Minibinder design against a Sneathiella PepSY domain-containing protein

The target was a PepSY domain-containing protein from Sneathiella, possibly a single domain of it.

Target sequence: MYTKFMIIPFVAATTFSFSALASSVPPANSMALSDVLQSVERQFSPTYIDEVNWDDDGYWEVEYVDQYGSKREIKIDPITGDVRK

Starting binder sequence: SKKLIRVRLVIEFADGKEYVLEGESRSSKDGILEIVKEFLIEVSKNEPGVRPISAKFEVETDGGDEEIVKILRRAFWSLLKKYLDKPPEEQQ

Co-folded model of the target and the binder:
């Protein structure tokens, strides 16, 4: 009998990224990741969102699949929630 | 002939820590969602007051069932919003 299980690293607080450099953090007064999710869902009604990531350039980057099945990548202003060019 | 559902969730926090849930199951989608919920609760306990800065959810099935993938991905984001990304604005 084969048993399937999921492994969750409970104490694996090892940072694999030395990227205090690479992961600038969002400003304290900016949208949280969940606010970004709500904004994208309201504006674009995606089939689903693949990824949300804080970009080094100072905005949220979102990858989603639109209602036609096409992958999109957009950048969201952290203060206003507007799509940046 | 139950469908195999594979999941991989990766969440990175502002302190540079990364949490991964990875596995596969022939369980119902409800069973998978309960495992994801328990994972997110545990991650939240390990990162009190720390902001997530990256989240990626991967879900696949053997049968190419796009409806179950859509349902699971939407549910994952809903659970993430519920358990991880709470502002500390209102404390009892």
């Amino acid at each position: 009998m084969y048993t399937k299980f999921m492994i969750i690293p409970f104490v694996a607080a090892t940072t694999f990224s030395f990227s205090a450099l690479a992961s600038s953090v969002p400003p304290a007064n900016s949208m949280a990741l969940s606010d970004v999710l709500q904004s994208v869902e309201r504006q674009f009604s995606p089939t689903y969102i693949d990824e949300v990531n804080w970009d080094d350039d100072g905005y949220w980057e979102v990858e989603y699949v639109d209602q036609y099945g096409s992958k999109r990548e957009i950048k969201i202003d952290p203060i206003t929630g507007d799509v940046r060019k | 002939s139950k469908k195999l559902i594979r999941v991989r969730l990766v969440i990175e926090f502002a302190d540079g820590k990364e949490y991964v849930l990875e596995g596969e199951s022939r369980s119902s989608k409800d069973g998978i969602l309960e495992i994801v919920k328990e994972f997110l609760i545990e991650v939240s306990k390990n990162e009190p007051g720390v902001r997530p800065i990256s989240a990626k959810f991967e879900v696949e099935t053997d049968g190419g069932d796009e409806e179950i993938v859509k349902i699971l991905r939407r549910a994952f984001w809903s659970l993430l919003k519920k358990y991880l990304d709470k502002p500390p604005e209102e404390q009892q």

All structures and outcomes described here were computed, and none was tested experimentally.

The first trial combined E12N and R51E. Binder Glu12, in the first strand, had no lasting contact with the target, while the loop residue Arg51 lay against target Pro26 and hydrogen-bonded to Ser30 and the backbone of Pro26 and Pro27. Predicted affinity stayed about the same, and the starting binder remained the working design. Neither new residue engaged the target, but the binder shifted and brought its Val7 and Ser25 against target Phe5, which may have offset the lost bonds.

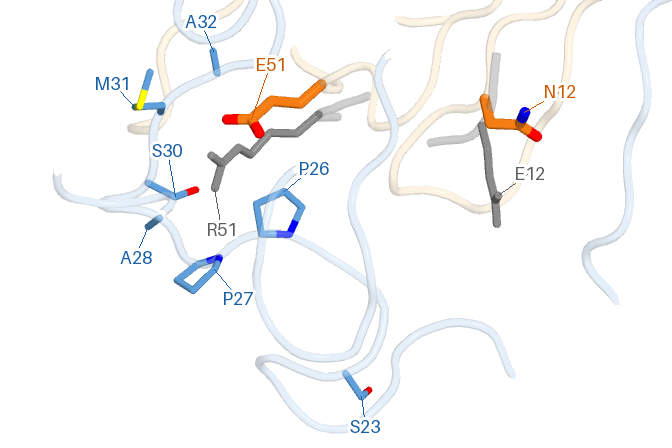
R51E and E12N, with target Pro26, Pro27 and Ser30; close-ups show the old side chain in gray, the new one in orange and target residues in blue. Only one of the repeated predictions is pictured each time, with dashes for its possible hydrogen bonds; only those that persist from model to model count as bonds in the text.

Trial 2 made the edit E22W in the binder's second strand, where Glu22 only grazed target Ile7. It made little difference to predicted binding and was not kept. Trp22 rested against target Met6 and formed a backbone hydrogen bond with it, so added contact did not by itself bring a gain.

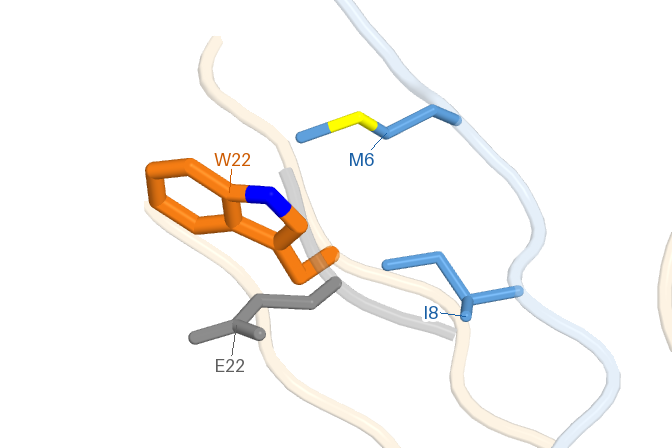
E22W, with target Met6 and Ile8.

Trial 3 paired R51L with A55V. Binder Arg51 had its bonds to the target loop around Pro26, and Ala55, in the third strand, was paired backbone to backbone with target Val52. The edits were predicted to impair binding and were dropped. The variant could not be placed reliably on the target, leaving no contacts to explain the loss.

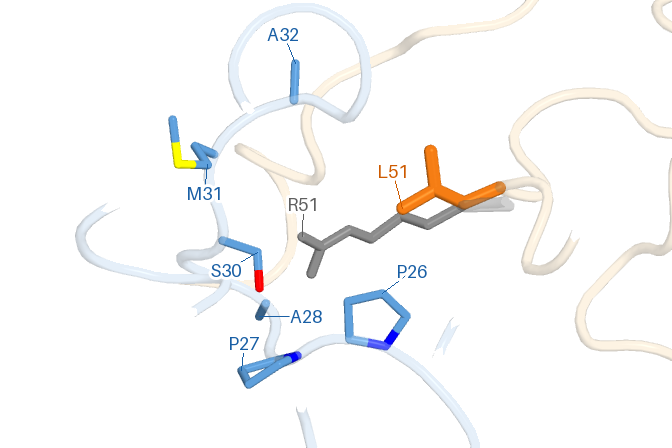
R51L, with target Pro26, Pro27 and Ser30.

Trial 4 introduced E42P, I53H, A55V and K56I. Glu42, in the binder's first helix, brushed target Phe10. In the third strand, Ile53 touched target Pro26 and paired with the backbone of Trp54, Ala55 paired with Val52, and Lys56 lay against Glu51. Predicted affinity was far lower, and the set was discarded. No dependable complex emerged. Proline may have disrupted the helix, or the other edits may have disturbed the strand pairing.

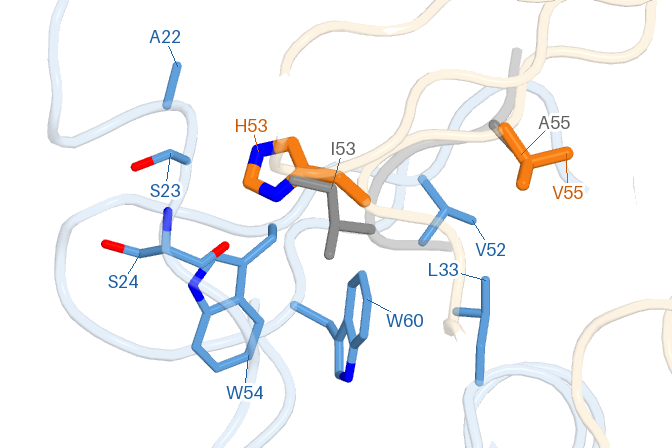
I53H and A55V, with target Leu33, Val52 and Trp54.

Trial 5 brought together E24D, R26M, I35V and A55L. Binder Glu24 lightly touched target Met6, Arg26 and Ile35 made no persistent contact, and Ala55 had its backbone bond to target Val52. The variant had lower predicted affinity and was set aside. Leu55 kept that bond but gained no packing, and the binder moved, its Trp77 losing contact with target Glu51. Leucine may suit this strand poorly, although its effect was not isolated.

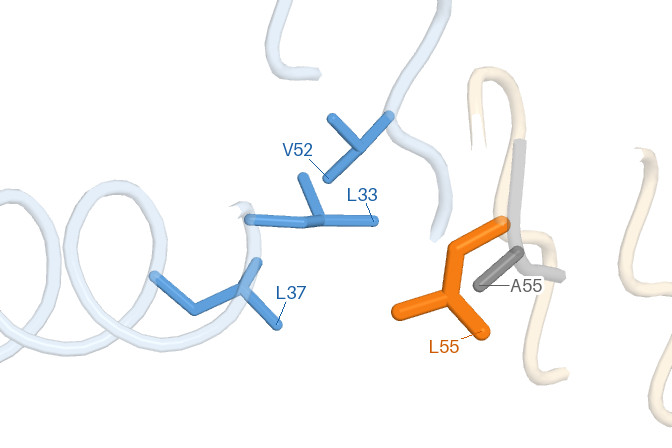
A55L, with target Leu33, Leu37 and Val52.

In trial 6, A55R changed the same strand position opposite target Val52, and D85E lengthened a binder loop residue that touched and hydrogen-bonded to target Ser34. Together they were predicted to impair binding severely, and neither was retained. The binder's placement became uncertain. A plausible cause was the long, charged arginine among the target's nonpolar Leu33, Leu37 and Val52.

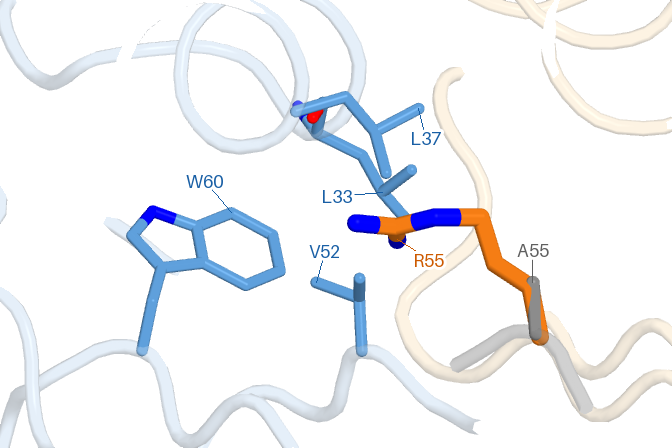
A55R laid onto the earlier design's pose, with target Leu33, Leu37, Val52 and Trp60.

Trial 7 repeated D85E, the edit beside target Ser34, with K17S, at a second-strand lysine that skimmed target Thr15. Predicted affinity was essentially unchanged, and the working design stood. Ser17 was clear of the target and Glu85 lay against target Ala32 and Ser34, while a shift of the binder separated its Lys70 from target Tyr48. That glutamate was tolerated here suggested A55R had been the main problem in trial 6.

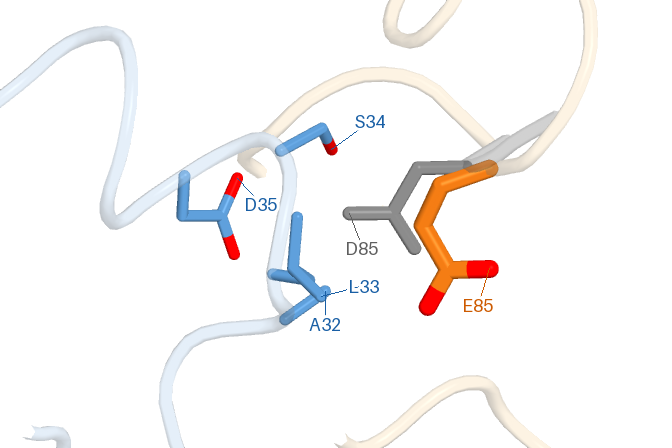
D85E, with target Ala32 and Ser34.

Trial 8 combined Y19E in the binder's second strand with F39W in its first helix. Neither old residue was in regular contact with the target. The pair was predicted to improve binding, and this variant became the working design. Glu19 rested against target Thr14 and hydrogen-bonded to it, while Trp39 just reached target Ala12. The binder also settled differently, with its Glu18 bonding to target Thr15 and its Lys17 meeting target Phe16. Better pairing along the second strand probably helped, carboxylates being good acceptors for threonine hydroxyls, but neither edit was tried alone.

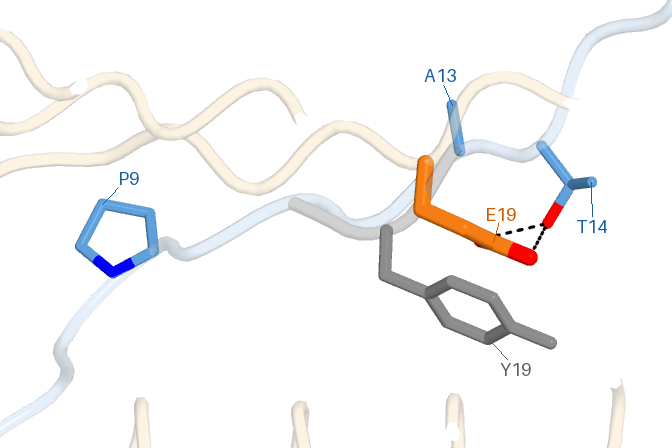
Y19E, with target Ala13 and Thr14.

Trial 9 made the single edit R73M in the binder's second helix. Arg73 lay against target Tyr48 and formed a salt bridge with Asp50. Predicted affinity rose, and the edit was carried forward. Met73 contacted both target residues, and binder Trp77 now reached Asp50 as well. A flexible, nonpolar side chain seemingly fitted beside the tyrosine ring well enough to outweigh the salt bridge, which may have been worth little in competition with water.

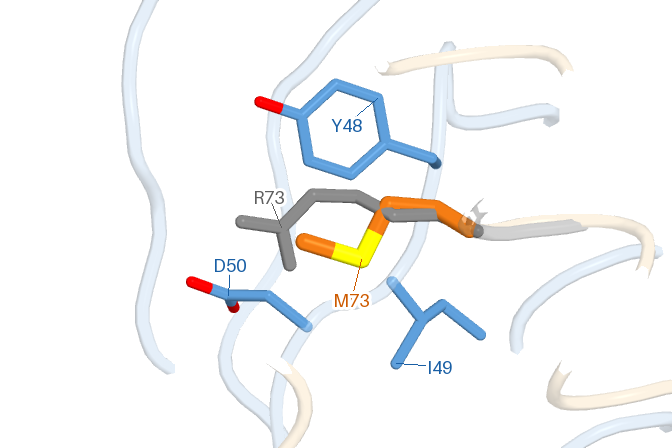
R73M, with target Tyr48, Ile49 and Asp50.

Trial 10 comprised E24K, A55I, F57L and Y83F. Binder Glu24 grazed target Ile8, Ala55 and Phe57 made backbone bonds with target Val52 and Asp50 respectively, and Tyr83 had no stable contact. Predicted affinity was higher, so all four edits entered the working design. Ile55 and Leu57 preserved the backbone bonds, and Ile55 added packing against target Val52. Binder Ile53 moved from target Pro26 to Ala20 and the side chain of Trp54, and binder Lys81 regained a salt bridge with target Glu41. Isoleucine favors strands and could fill nonpolar space that alanine left open, making it a likely, though unisolated, contributor.

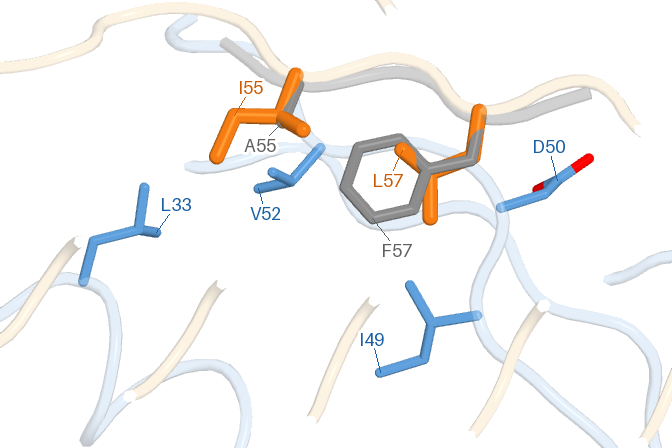
A55I and F57L, with target Leu33, Ile49, Asp50 and Val52.

Trial 11 tested D85K, at a binder aspartate that by then had no consistent contact with the target. Reversing the charge left predicted affinity about level, and the edit was not adopted. Lys85 only brushed target Ser34, and binder Lys81 gained contact with target Leu37. Position 85 appeared too peripheral for its charge to matter much.

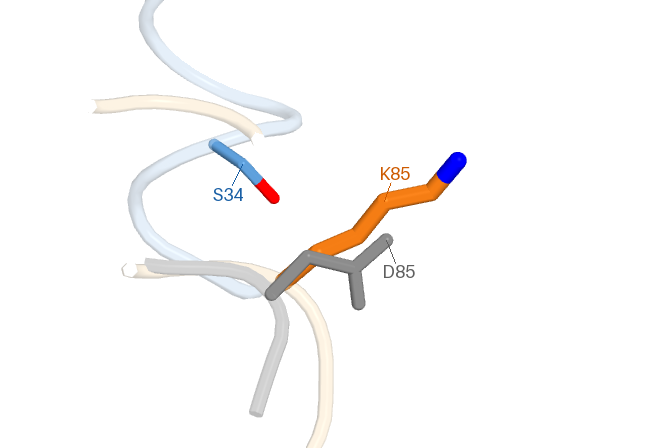
D85K, with target Ser34.

Trial 12 applied K24E, S27N, N46K and I55A. Binder Lys24 skimmed target Ile8 and Phe10, Ser27 and Asn46 had no lasting contacts, and Ile55 was both bonded to and nestled against target Val52. These edits were predicted to impair binding and were dropped. Ala55 retained only the backbone bond, binder Ile53 slipped back toward target Pro26, and binder Gly16 lost its backbone bond to target Ser17. The return to alanine plausibly undid the packing gained in trial 10, though the other edits may have contributed.

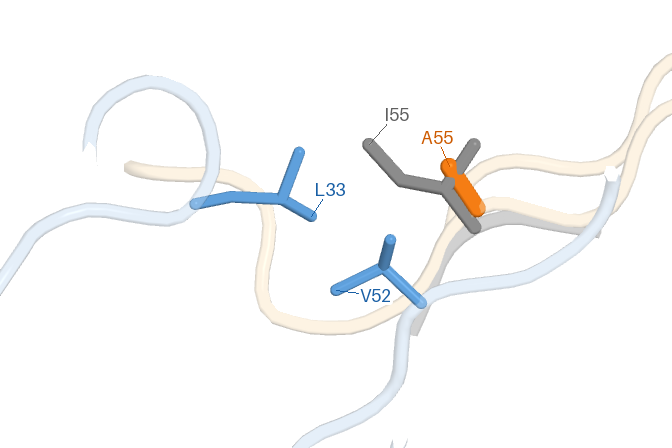
I55A, with target Leu33 and Val52.

Trial 13 changed binder loop residues through A14S, E47N, P52V and L84Y. Ala14 lightly touched target Ala20 and Val25, Glu47 had no regular partner, Pro52 grazed target Leu33 and Trp60, and Leu84 lay against Leu33 and Ser34. The set was predicted to improve binding and gave the next working design. Tyr84 stayed against target Leu33 and made a backbone hydrogen bond with Ser34, while the other edited positions remained marginal. Binder Ile55 now reached target Leu33, and binder Arg51 and Lys17 gained target Val25 and Thr14 respectively. Tighter enclosure of Leu33 may explain the gain, which could not be assigned to one edit.

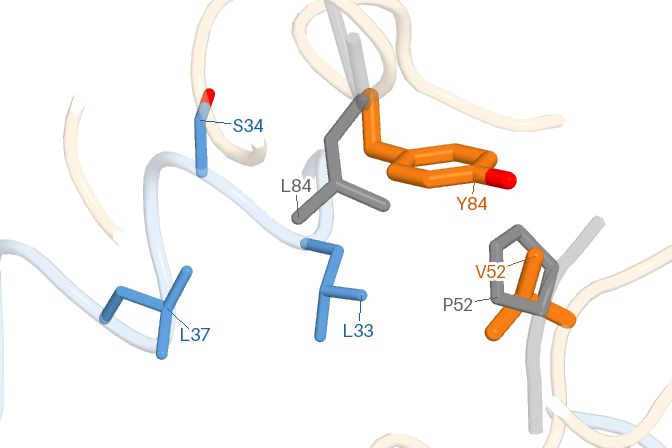
L84Y and P52V, with target Leu33, Ser34 and Leu37.

Trial 14 paired R26H with W77Y. Binder Arg26 made no sustained contact, whereas Trp77, in the second helix, lay across target Leu37, Ile49, Asp50 and Val52 and hydrogen-bonded to the Ile49 backbone. Predicted affinity fell, and the working design was unchanged. His26 stayed off the target, and Tyr77 kept only the contact with Leu37. The smaller ring, lacking the indole NH, probably could neither span the patch nor reproduce the bond, making W77Y the likelier cause.

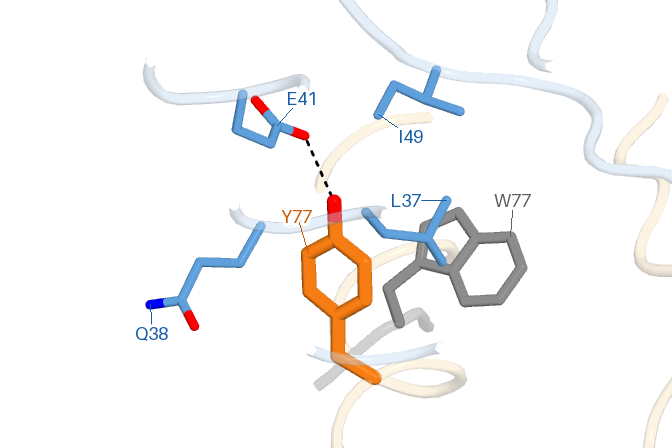
W77Y, with the old binder laid onto the new pose and target Leu37, Glu41 and Ile49 drawn.

Trial 15 combined E12N, D15E, G16I and L57M. Binder Glu12 now rested against target Ala20, Asp15 brushed Phe16 and Leu21, and Gly16 and Leu57 made backbone bonds with target Ser17 and Asp50 respectively. The variant had much lower predicted affinity and was discarded. It yielded no reliable arrangement on the target. G16I was one suspect, since glycine can adopt backbone angles that isoleucine cannot, but the cause remained unresolved.

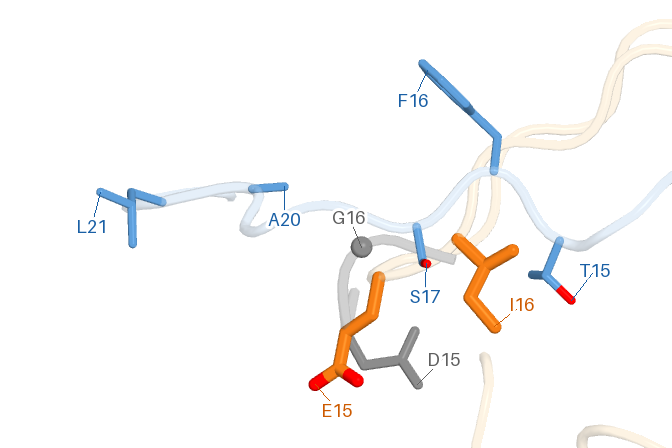
G16I and D15E, with target Phe16, Ser17, Ala20 and Leu21.

Trial 16 made only the edit I55V. Binder Ile55 sat against target Leu33 and Val52 and paired with the Val52 backbone. The shorter side chain was predicted to impair binding, so isoleucine stayed. Val55 kept the backbone bond but lost the packing against both residues. Binder Trp77 also lost target Asp50, and the salt bridge to target Glu41 passed from binder Lys81 to Arg74. Valine favors strands too, so isoleucine's advantage probably lay in its extra reach.

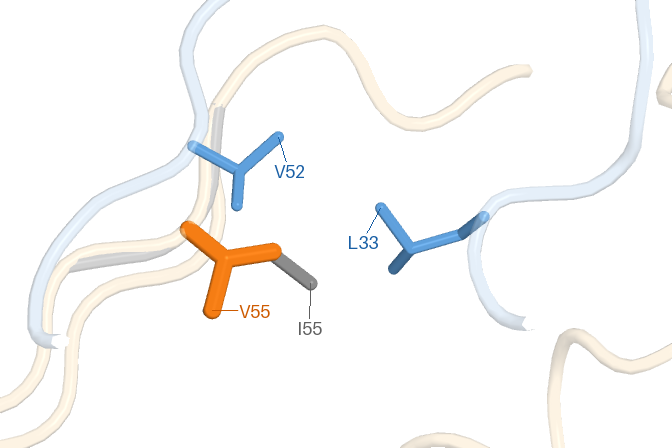
I55V, with target Leu33 and Val52.

Trial 17 tested K56S at the neighboring binder position, where lysine lay against target Glu51. Predicted affinity hardly moved, and the edit was not kept. Ser56 still contacted Glu51, although binder Ser54 lost a hydrogen bond to target Asn53. The positive charge apparently added little, despite the acidic partner.

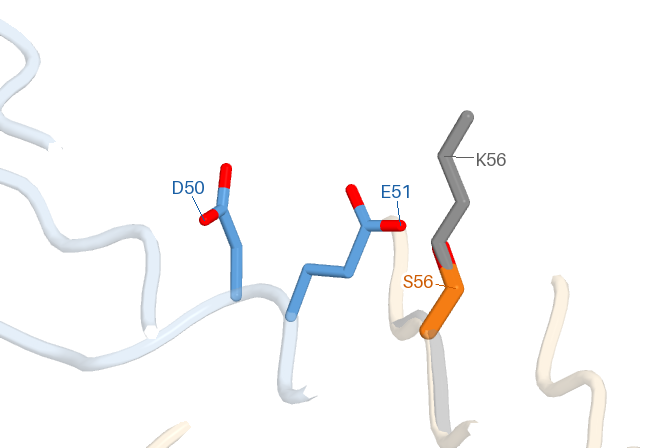
K56S, with target Asp50 and Glu51.

Trial 18 introduced K17D, at a binder lysine that rested against target Thr14. No clear change in binding was predicted, and the working design was retained. Asp17 lost the contact and the binder shifted, its Glu18 giving up a hydrogen bond to target Thr15 while its Val7, Leu21 and Ser25 met target Phe5. The target's N-terminal stretch seemed able to adopt alternative arrangements of similar merit.

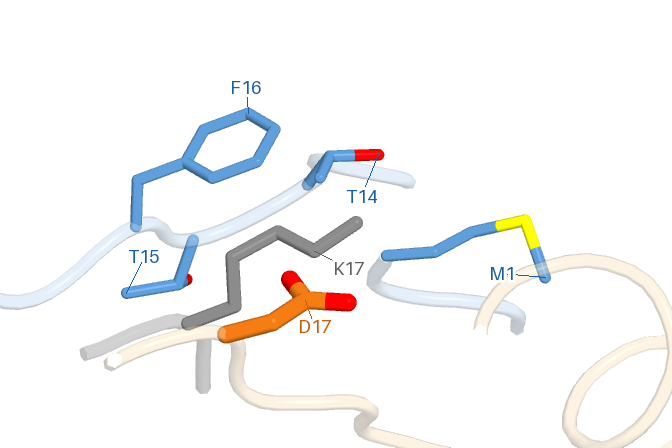
K17D, with target Thr14, Thr15 and Phe16.

The best design overall came from trial 13 and carried A14S, Y19E, E24K, F39W, E47N, P52V, A55I, F57L, R73M, Y83F and L84Y. Its predicted affinity was far higher than that of the starting binder, and its interface was modelled with confidence.

Final binder sequence: SKKLIRVRLVIEFSDGKEEVLEGKSRSSKDGILEIVKEWLIEVSKNNPGVRVISIKLEVETDGGDEEIVKILMRAFWSLLKKFYDKPPEEQQ

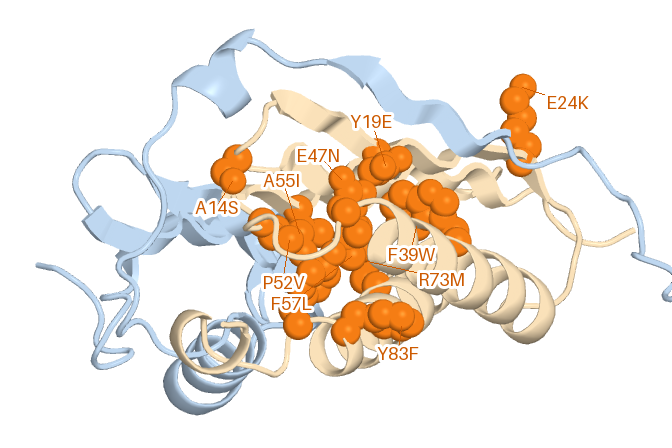
The whole final complex, with the target in pale blue, the binder in pale orange and side chains that differ from the start as orange spheres.

The predictions favored a binder that paired with the target's backbone in two places. Binder Ile53, Ile55 and Leu57 ran along target Trp54, Val52 and Asp50, and binder Gly16, Glu18, Val20 and Glu22 ran along target Ser17, Thr15, Ala13 and Val11. Beside the latter pairing, binder Glu19 offered an acceptor to target Thr14, and binder Val7, Leu21, Ile32 and Ile35 gave target Phe10 nonpolar surroundings.

Among side chains, single edits supported isoleucine at binder position 55, long enough to reach target Leu33 and Val52, and uncharged methionine at 73, against target Tyr48. With less direct evidence, the predictions favored tryptophan at 77, to cover target Leu37, Ile49 and Val52 while donating a hydrogen bond, and tyrosine at 84 beside Leu33. Charge mattered little at binder positions 17, 56 and 85. They argued against shortening Ile55 and, from combined edits only, against leucine or arginine at 55, a smaller ring at 77, proline in the first helix and a bulky residue in place of Gly16.